# Minibinder variants against rice cyclase-like protein 2

The target is cyclase-like protein 2 from Oryza sativa subsp. japonica.

Target sequence: APLAAGDHSANPRLPTCAAAPDVAAPQEHGDGGGVGGGRRILDITHAVRAELPVLGSCDGVGALVRLKKSMANGSRSNLSELRMSVHTGTHVDAPGHMWQPHFDAGLDVDTLDLGLLNGPALLVDVPRHSNVTAEVMESLNIPRGVRRVLFRTMNTDKRLMWQKESDLSFVGFTEDGAQWLVGYTDIKLVGVDYLSVASYEHMIPAHVVFLKSKEIVIVEALKLDDVEPGMYMLHCLPLRLAGAEGSPVRCILIK

Starting binder: SKDTEGLGGEEWAEDYKQHWAELKRLVAISAAMTDKESPKYIAIEAEIKRLAKVFLEDAQEVV

Co-folded model of the target and the binder:
């Protein structure tokens, strides 16, 4: 029999995990609501928890924060250790991630331009049932001068970042969508709501397009549940991990 | 320069696209076959599995 519905946007016959999405999602923590009477701060960062997906895995990322000393066990303090890939959960990539000459030149997360990581950003809804193609990019009518765009897709609707079983049929950029972004927009920061900026079918071709640009900063696995589309002040800051080609980030929107 | 790191990306992208087209072709052939014990069916399914593994390995290098 043919593959399931969505064969052209889904990855035919590729291994996937068989988790039912109707299992109760983890309780959302820090609903992103701002304080009353003032500026709203929306937390668009996924909590680092064991159930975060890892591409191609059914098991999630596993426990990354471990209590090494416990007052309950006689220690004078509680002391934890964090051990994780710098590309886990909500994170930013540096130019050295996929391009050895950039890595050799020291273009790590500590060299990213803070002026780009802080500033006005547009959150857009990608038409559901669509990857981010050139046609979709044109239809979004992103104004000139917008330097930072956050792309909410069906990945958020399906709550893919909330499920430990990765989904290879996720929405991402196609090669021509990446070409459109680089060639016809002023965007320099691209935020997406799953593990990869590129769709699975276009994984390498779309990444190569972004890589050749040198100026595009990619933020992946954003938490865009319950956020209205529109303009915000984005703050999306890595740890200062000298030498690293990626970093976990705390990303927020202020309106 | 003969530094393939920059140039290798273009070749990697082209290979990925060609292998994806081949996967689609093989899946279509497999879906049309009725004798699932034939050597041809078994060989096609084995190649589908091999390509699926290659794609996953490639994707895991870039995410």

All structures and effects here come from comparing computer predictions, not from measurements.

## Step 1: D3Q

The starting binder is the first baseline, and its loop residue Asp3 has no consistent contact with the target. The swap is predicted to be harmless. Gln3 finds no partner either, which probably explains the tie, and the baseline stands.

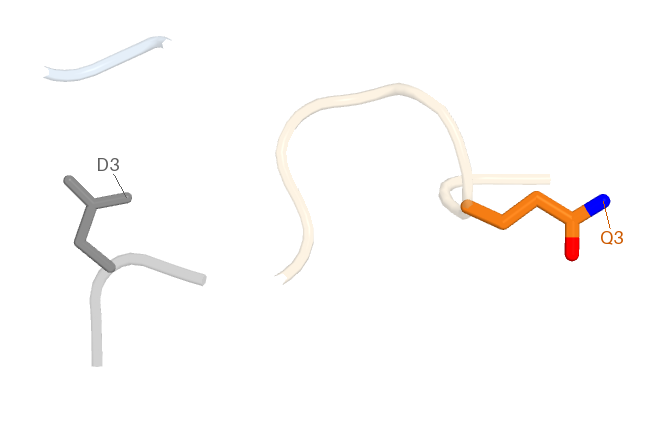
D3Q, with the old side chain (gray) overlaid on the new (orange) and no target residue (otherwise blue) near enough to draw. Dashes in these pictures mark polar contacts in a single prediction; the text follows the consensus of the predictions, so the two can differ.

## Step 2: Q60D

Gln60, in binder helix 2, hydrogen-bonds to the backbone of target Leu55. The calculation disfavors aspartate, so it is dropped. Asp60 makes no lasting contact, and the packing of its neighbors rearranges. A short, charged side chain may be poorly suited to lying against this target loop.

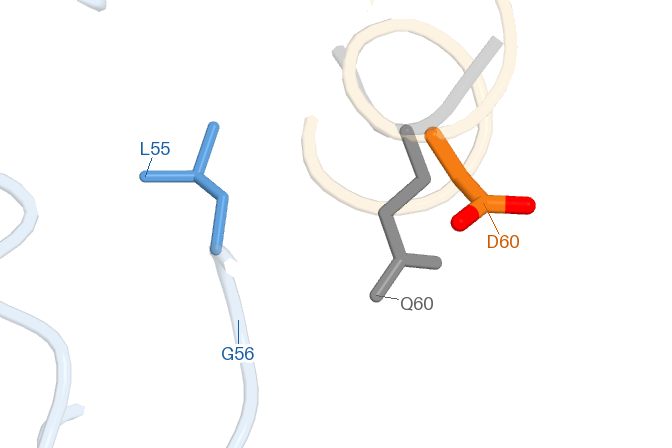
Q60D beside target Leu55 and Gly56.

## Step 3: V62H

Val62, at the end of binder helix 2, rests against target Met98, Met203, Ile204 and His207 and makes a backbone hydrogen bond to His97. Histidine is predicted to be very harmful and is not kept. Of those partners it retains only Met98 and Ile204, and nearby binder residues shift their contacts. The larger, polar ring probably fits this mostly hydrophobic pocket badly.

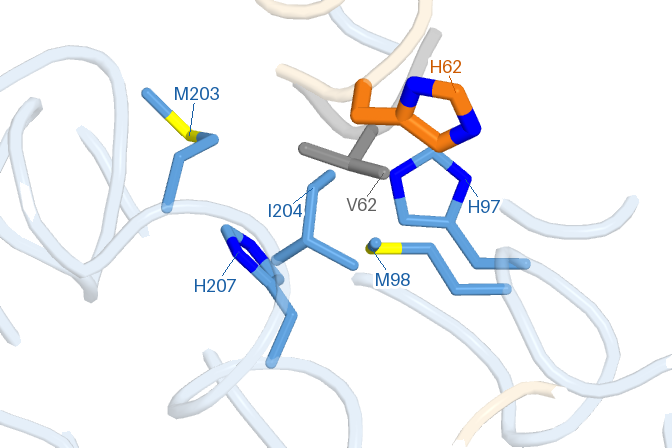
V62H among target His97, Met98, Met203, Ile204 and His207.

## Step 4: D58Q

Asp58 of binder helix 2 lies against target Ile204. The calculation is indifferent to glutamine, so Asp58 stays. Gln58 only grazes Ile204, suggesting that neither this contact nor the negative charge contributes much.

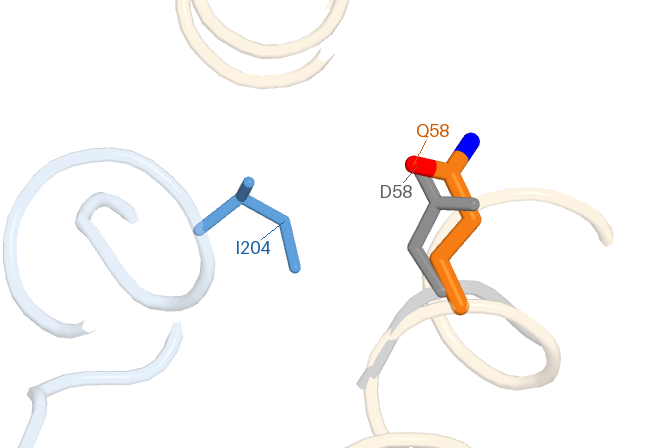
D58Q next to target Ile204.

## Step 5: E5R

Binder loop residue Glu5 touches target Pro101. Reversing its charge is predicted to be harmless, and the baseline is unchanged. Arg5 has no regular partner, so the proline contact appears dispensable.

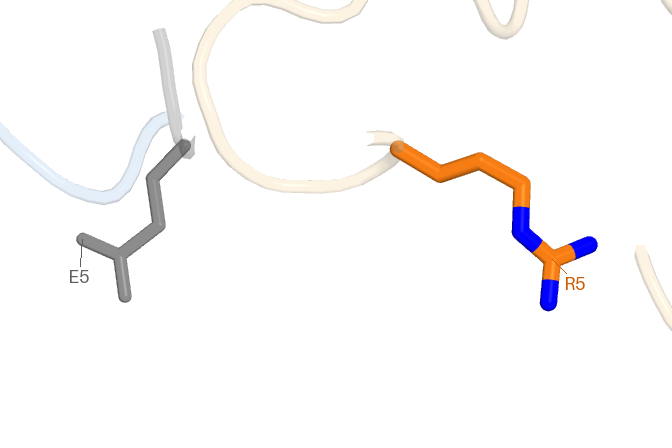
E5R, with the old binder overlaid on the new pose and no target residue in range.

## Step 6: D3E

This swap lengthens binder Asp3, which sits clear of the target, while keeping its charge. The calculation shows no preference, and Asp3 remains. Glu3 also stays unengaged, as glutamine does, so the position seems to lie outside the interface.

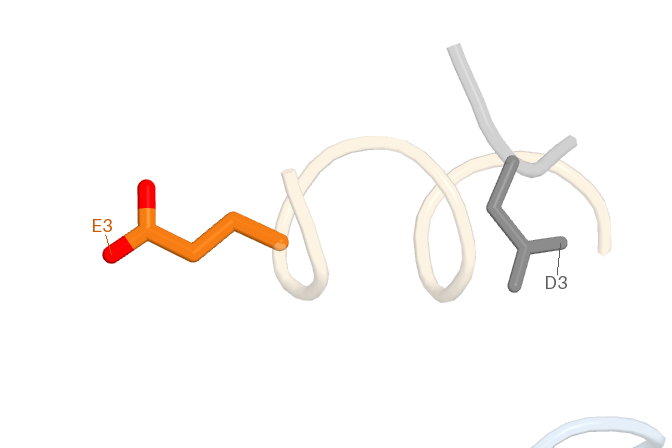
D3E, with the old binder superimposed on the new pose and no target residue close enough to show.

## Step 7: K24R

Lys24, in binder helix 1, forms a salt bridge with target Glu201. Arginine is predicted to be neutral and is not adopted. It preserves the bridge, while binder Trp20 loses its hydrogen bond to Glu201 at no apparent cost.

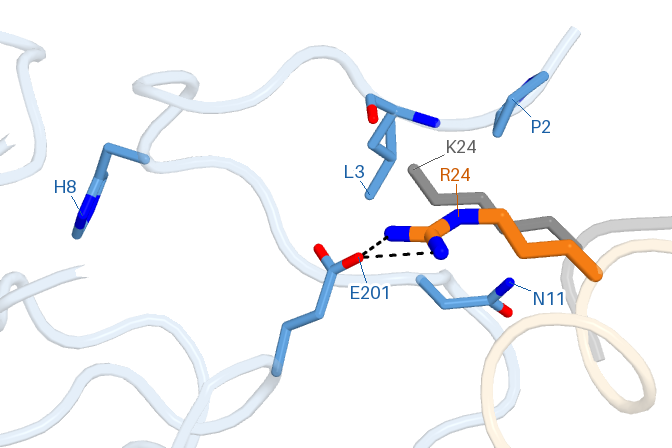
K24R with target Pro2, Leu3, His8, Asn11 and Glu201.

## Step 8: W20K

Trp20 of binder helix 1 contacts target Asn11, Leu14, Tyr200 and Glu201, hydrogen-bonding to the last. Lysine is strongly disfavored by the calculation and is discarded. Lys20 merely brushes target Pro12 and Leu14. The binder also shifts, parting its Ala13 from target Ile204 and Pro205 and its Glu10 from target Lys212. The broad indole likely anchors the pose by spanning two target loops, which a slim, charged chain cannot do.

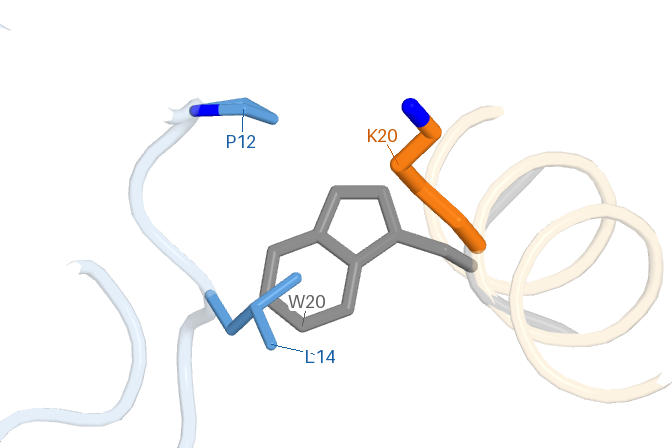
W20K near target Pro12 and Leu14, with the old binder overlaid on the new pose.

## Step 9: A59M

Ala59, in binder helix 2, sits against target Tyr200 and Met203. The swap is predicted to be harmful, so alanine stays. Met59 additionally reaches target Leu55 and Leu168, but binder Gln60 loses its hydrogen bond, and binder Val62 and Val63 lose target Ile204 and Ser196, respectively. The extra bulk may wedge the binder's C-terminal end out of place.

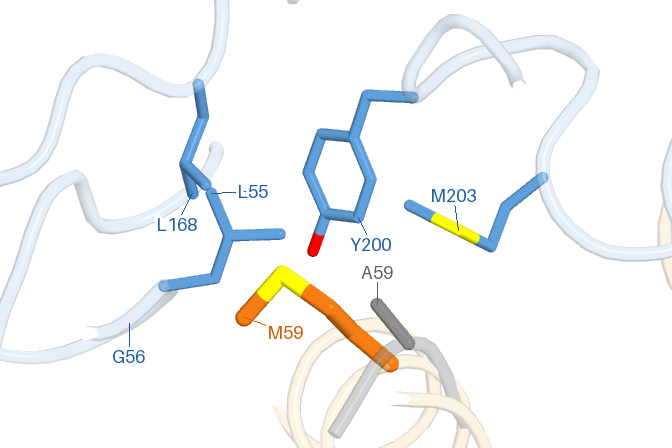
A59M among target Leu55, Gly56, Leu168, Tyr200 and Met203.

## Step 10: G6L

Gly6, in the binder's N-terminal loop, skims target Trp99. Leucine makes no appreciable difference to the prediction, and the baseline holds. Leu6 leans on target Lys212, but packing between a loop and a flexible lysine may be worth little.

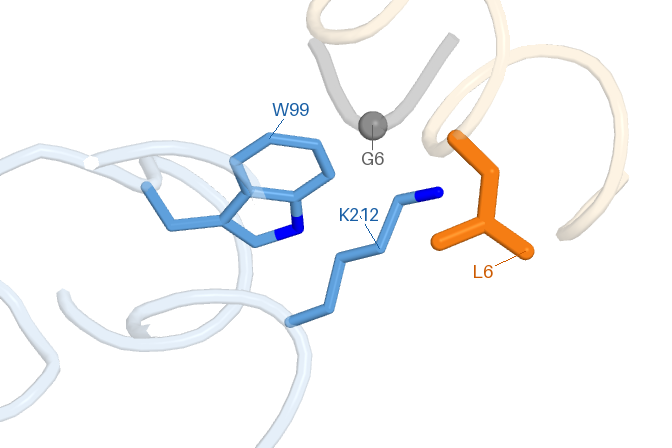
G6L with target Trp99 and Lys212.

## Step 11: Q60L

Leucine replaces binder Gln60, the hydrogen-bond partner of the target's Leu55 backbone. This is predicted to be harmless, though it is not carried forward. Leu60 packs against Leu55 instead. The hydrogen bond thus seems replaceable, and aspartate's penalty more likely reflects its charge or its lack of any substitute contact.

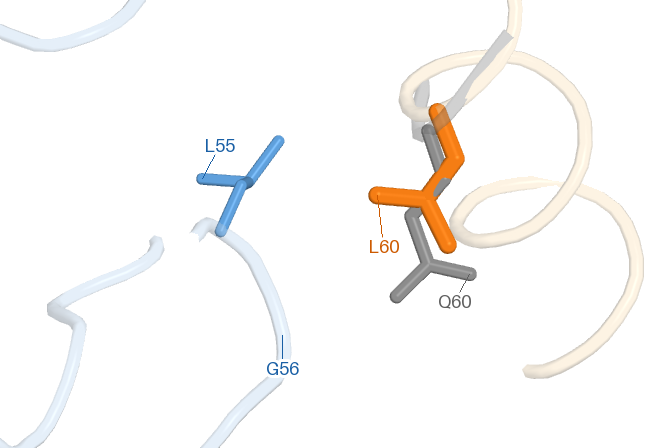
Q60L beside target Leu55 and Gly56.

## Step 12: E5D

Binder Glu5, which touches target Pro101, is shortened by one carbon. The calculation neither favors nor disfavors this, leaving the baseline as it is. Asp5 gives up the contact, as arginine does, again suggesting that it matters little.

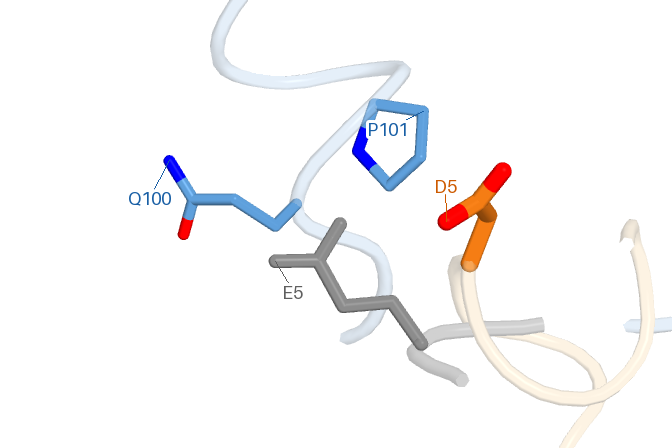
E5D near target Gln100 and Pro101.

## Step 13: K24E

This swap reverses the charge of binder Lys24, the salt-bridge partner of target Glu201. It is predicted to be harmless, and the baseline keeps lysine. Glu24 puts a negative charge close to Glu201, and binder Trp20 loses its hydrogen bond to that residue. The contacts do not explain this tolerance, though water may screen the charges.

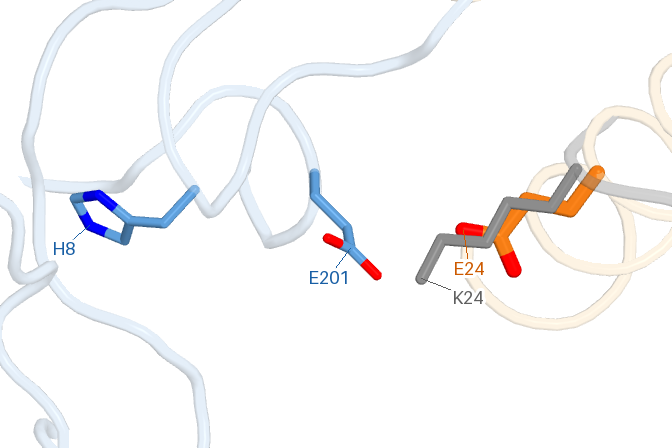
K24E with target His8 and Glu201.

## Step 14: A52T

Ala52 of binder helix 2 touches target Leu14. Threonine comes out level in the calculation and is set aside. Thr52 meets target Pro15 instead, and binder Lys24 gains target Pro12, while binder Trp20 and Phe55 lose target Leu14 and Tyr200, respectively. The gains and losses plausibly cancel.

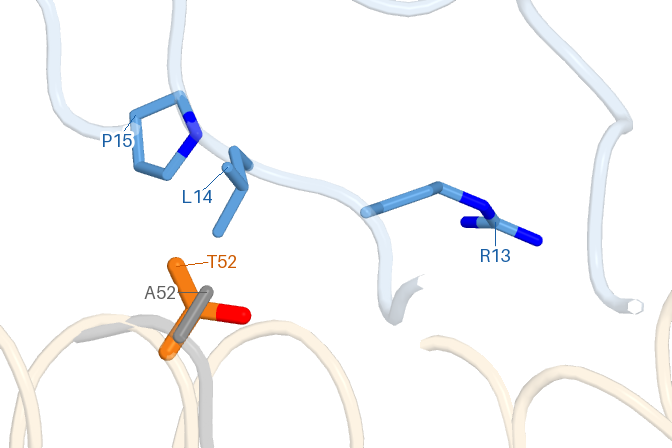
A52T beside target Arg13, Leu14 and Pro15.

## Step 15: A13I

Ala13, in binder helix 1, nestles against target Ile204 and Pro205. Isoleucine is disfavored by the calculation and is dropped. It keeps Pro205 but trades Ile204 for target Val208. Binder Glu10 loses its salt bridge to target Lys212, and binder Asp58 leaves Ile204. A bulky, branched side chain probably keeps the binder from seating closely on this target helix.

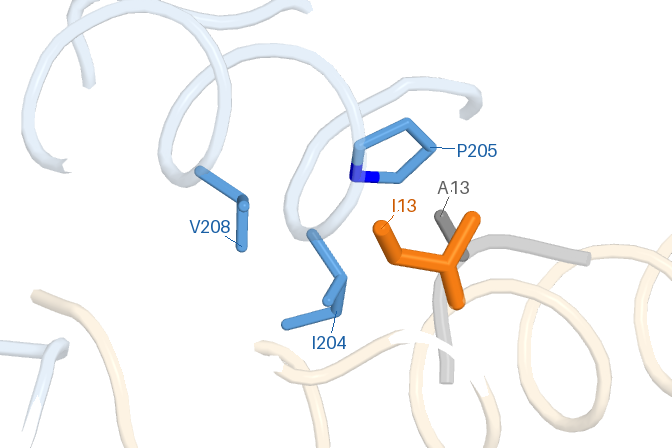
A13I against target Ile204, Pro205 and Val208.

## Step 16: A52Q

Glutamine replaces binder Ala52, whose methyl group touches target Leu14. The swap is predicted to be helpful and enters the baseline. Gln52 hydrogen-bonds to the backbone of target Arg13 and lies against Pro15. Since threonine also meets Pro15 with no net benefit, the gain likely comes from an amide with enough reach to pair with the loop's backbone without displacing other contacts.

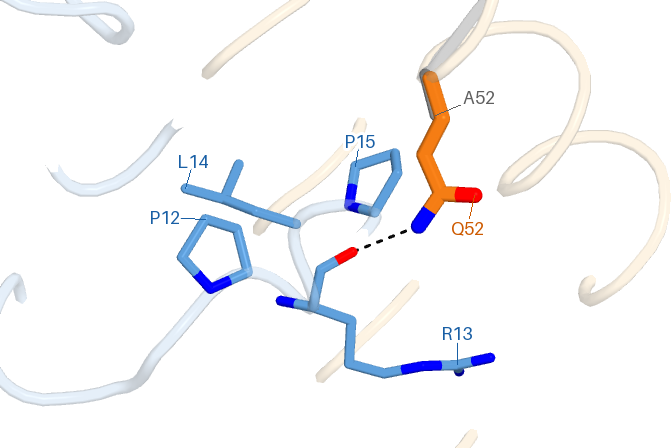
A52Q along target Pro12, Arg13, Leu14 and Pro15.

## Step 17: A28G

In the baseline carrying A52Q, Ala28 of binder helix 1 has no persistent target contact. Glycine is predicted to be harmless but is not retained. It makes no contact either, and any cost from its lower helix propensity does not show here.

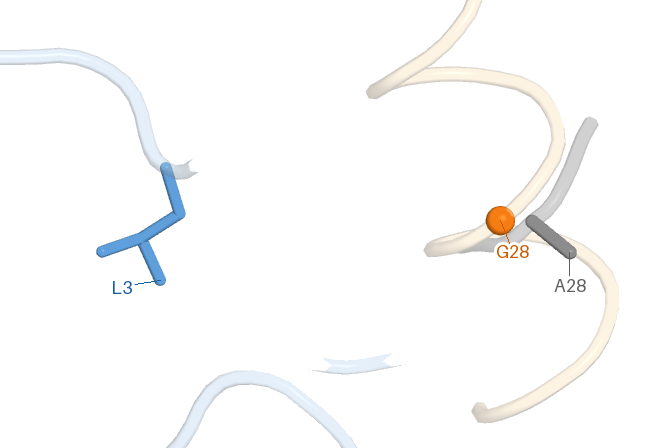
A28G with target Leu3.

## Step 18: G9P

Gly9, near the start of binder helix 1, makes only glancing contact with target Val208. The calculation favors proline, which joins A52Q in the baseline. Pro9 settles against target Val208 and Leu211. Its ring likely covers this hydrophobic patch, and may also stiffen the first turn of the helix, where proline is generally well tolerated.

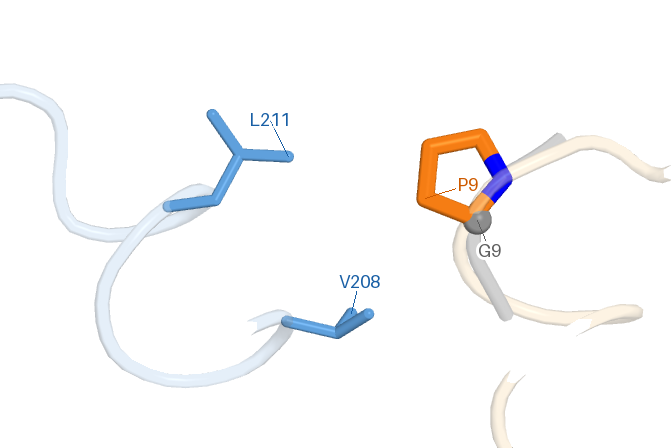
G9P against target Val208 and Leu211.

## Final design

The best design is G9P+A52Q, which the calculation strongly favors over the starting binder.

Final sequence: SKDTEGLGPEEWAEDYKQHWAELKRLVAISAAMTDKESPKYIAIEAEIKRLQKVFLEDAQEVV

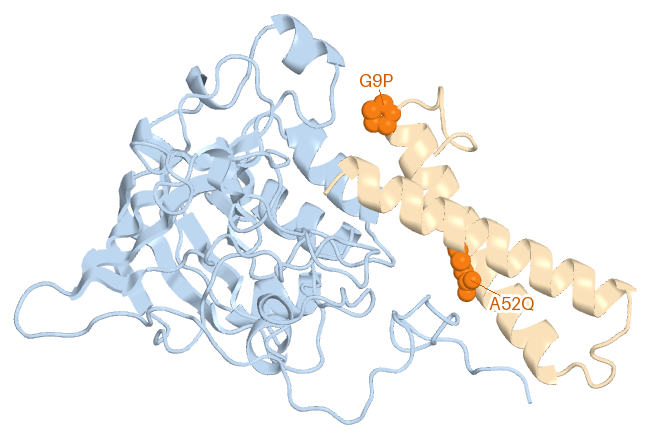
The final complex, with the target pale blue, the binder pale orange and the G9P+A52Q side chains as orange spheres.

## What this target wants from a binder

The predictions favor a broad aromatic side chain at binder position 20, spanning the target loops around Leu14 and Tyr200, and a compact hydrophobic one at 62, in the pocket by target Met98 and Ile204. The largest penalties come from lysine in place of Trp20 and histidine in place of Val62. Binder Tyr16 also lies centrally, against target Met203, Ile204 and Pro205, but no swap tests it.

Around this core, the calculation prefers proline at binder position 9, covering target Val208 and Leu211, and glutamine at 52, reaching the backbone of target Arg13. Binder position 60 accepts glutamine or leucine, whereas aspartate is disfavored. Positions 13 and 59 are best kept small, since the larger hydrophobic residues tried there gain contacts of their own while costing other binder residues theirs.

The swaps tried at binder positions 3, 5, 6, 24, 28 and 58 change little, even those that reverse a charge. Overall, the predictions favor side chains that fit closely and leave the surrounding contacts intact.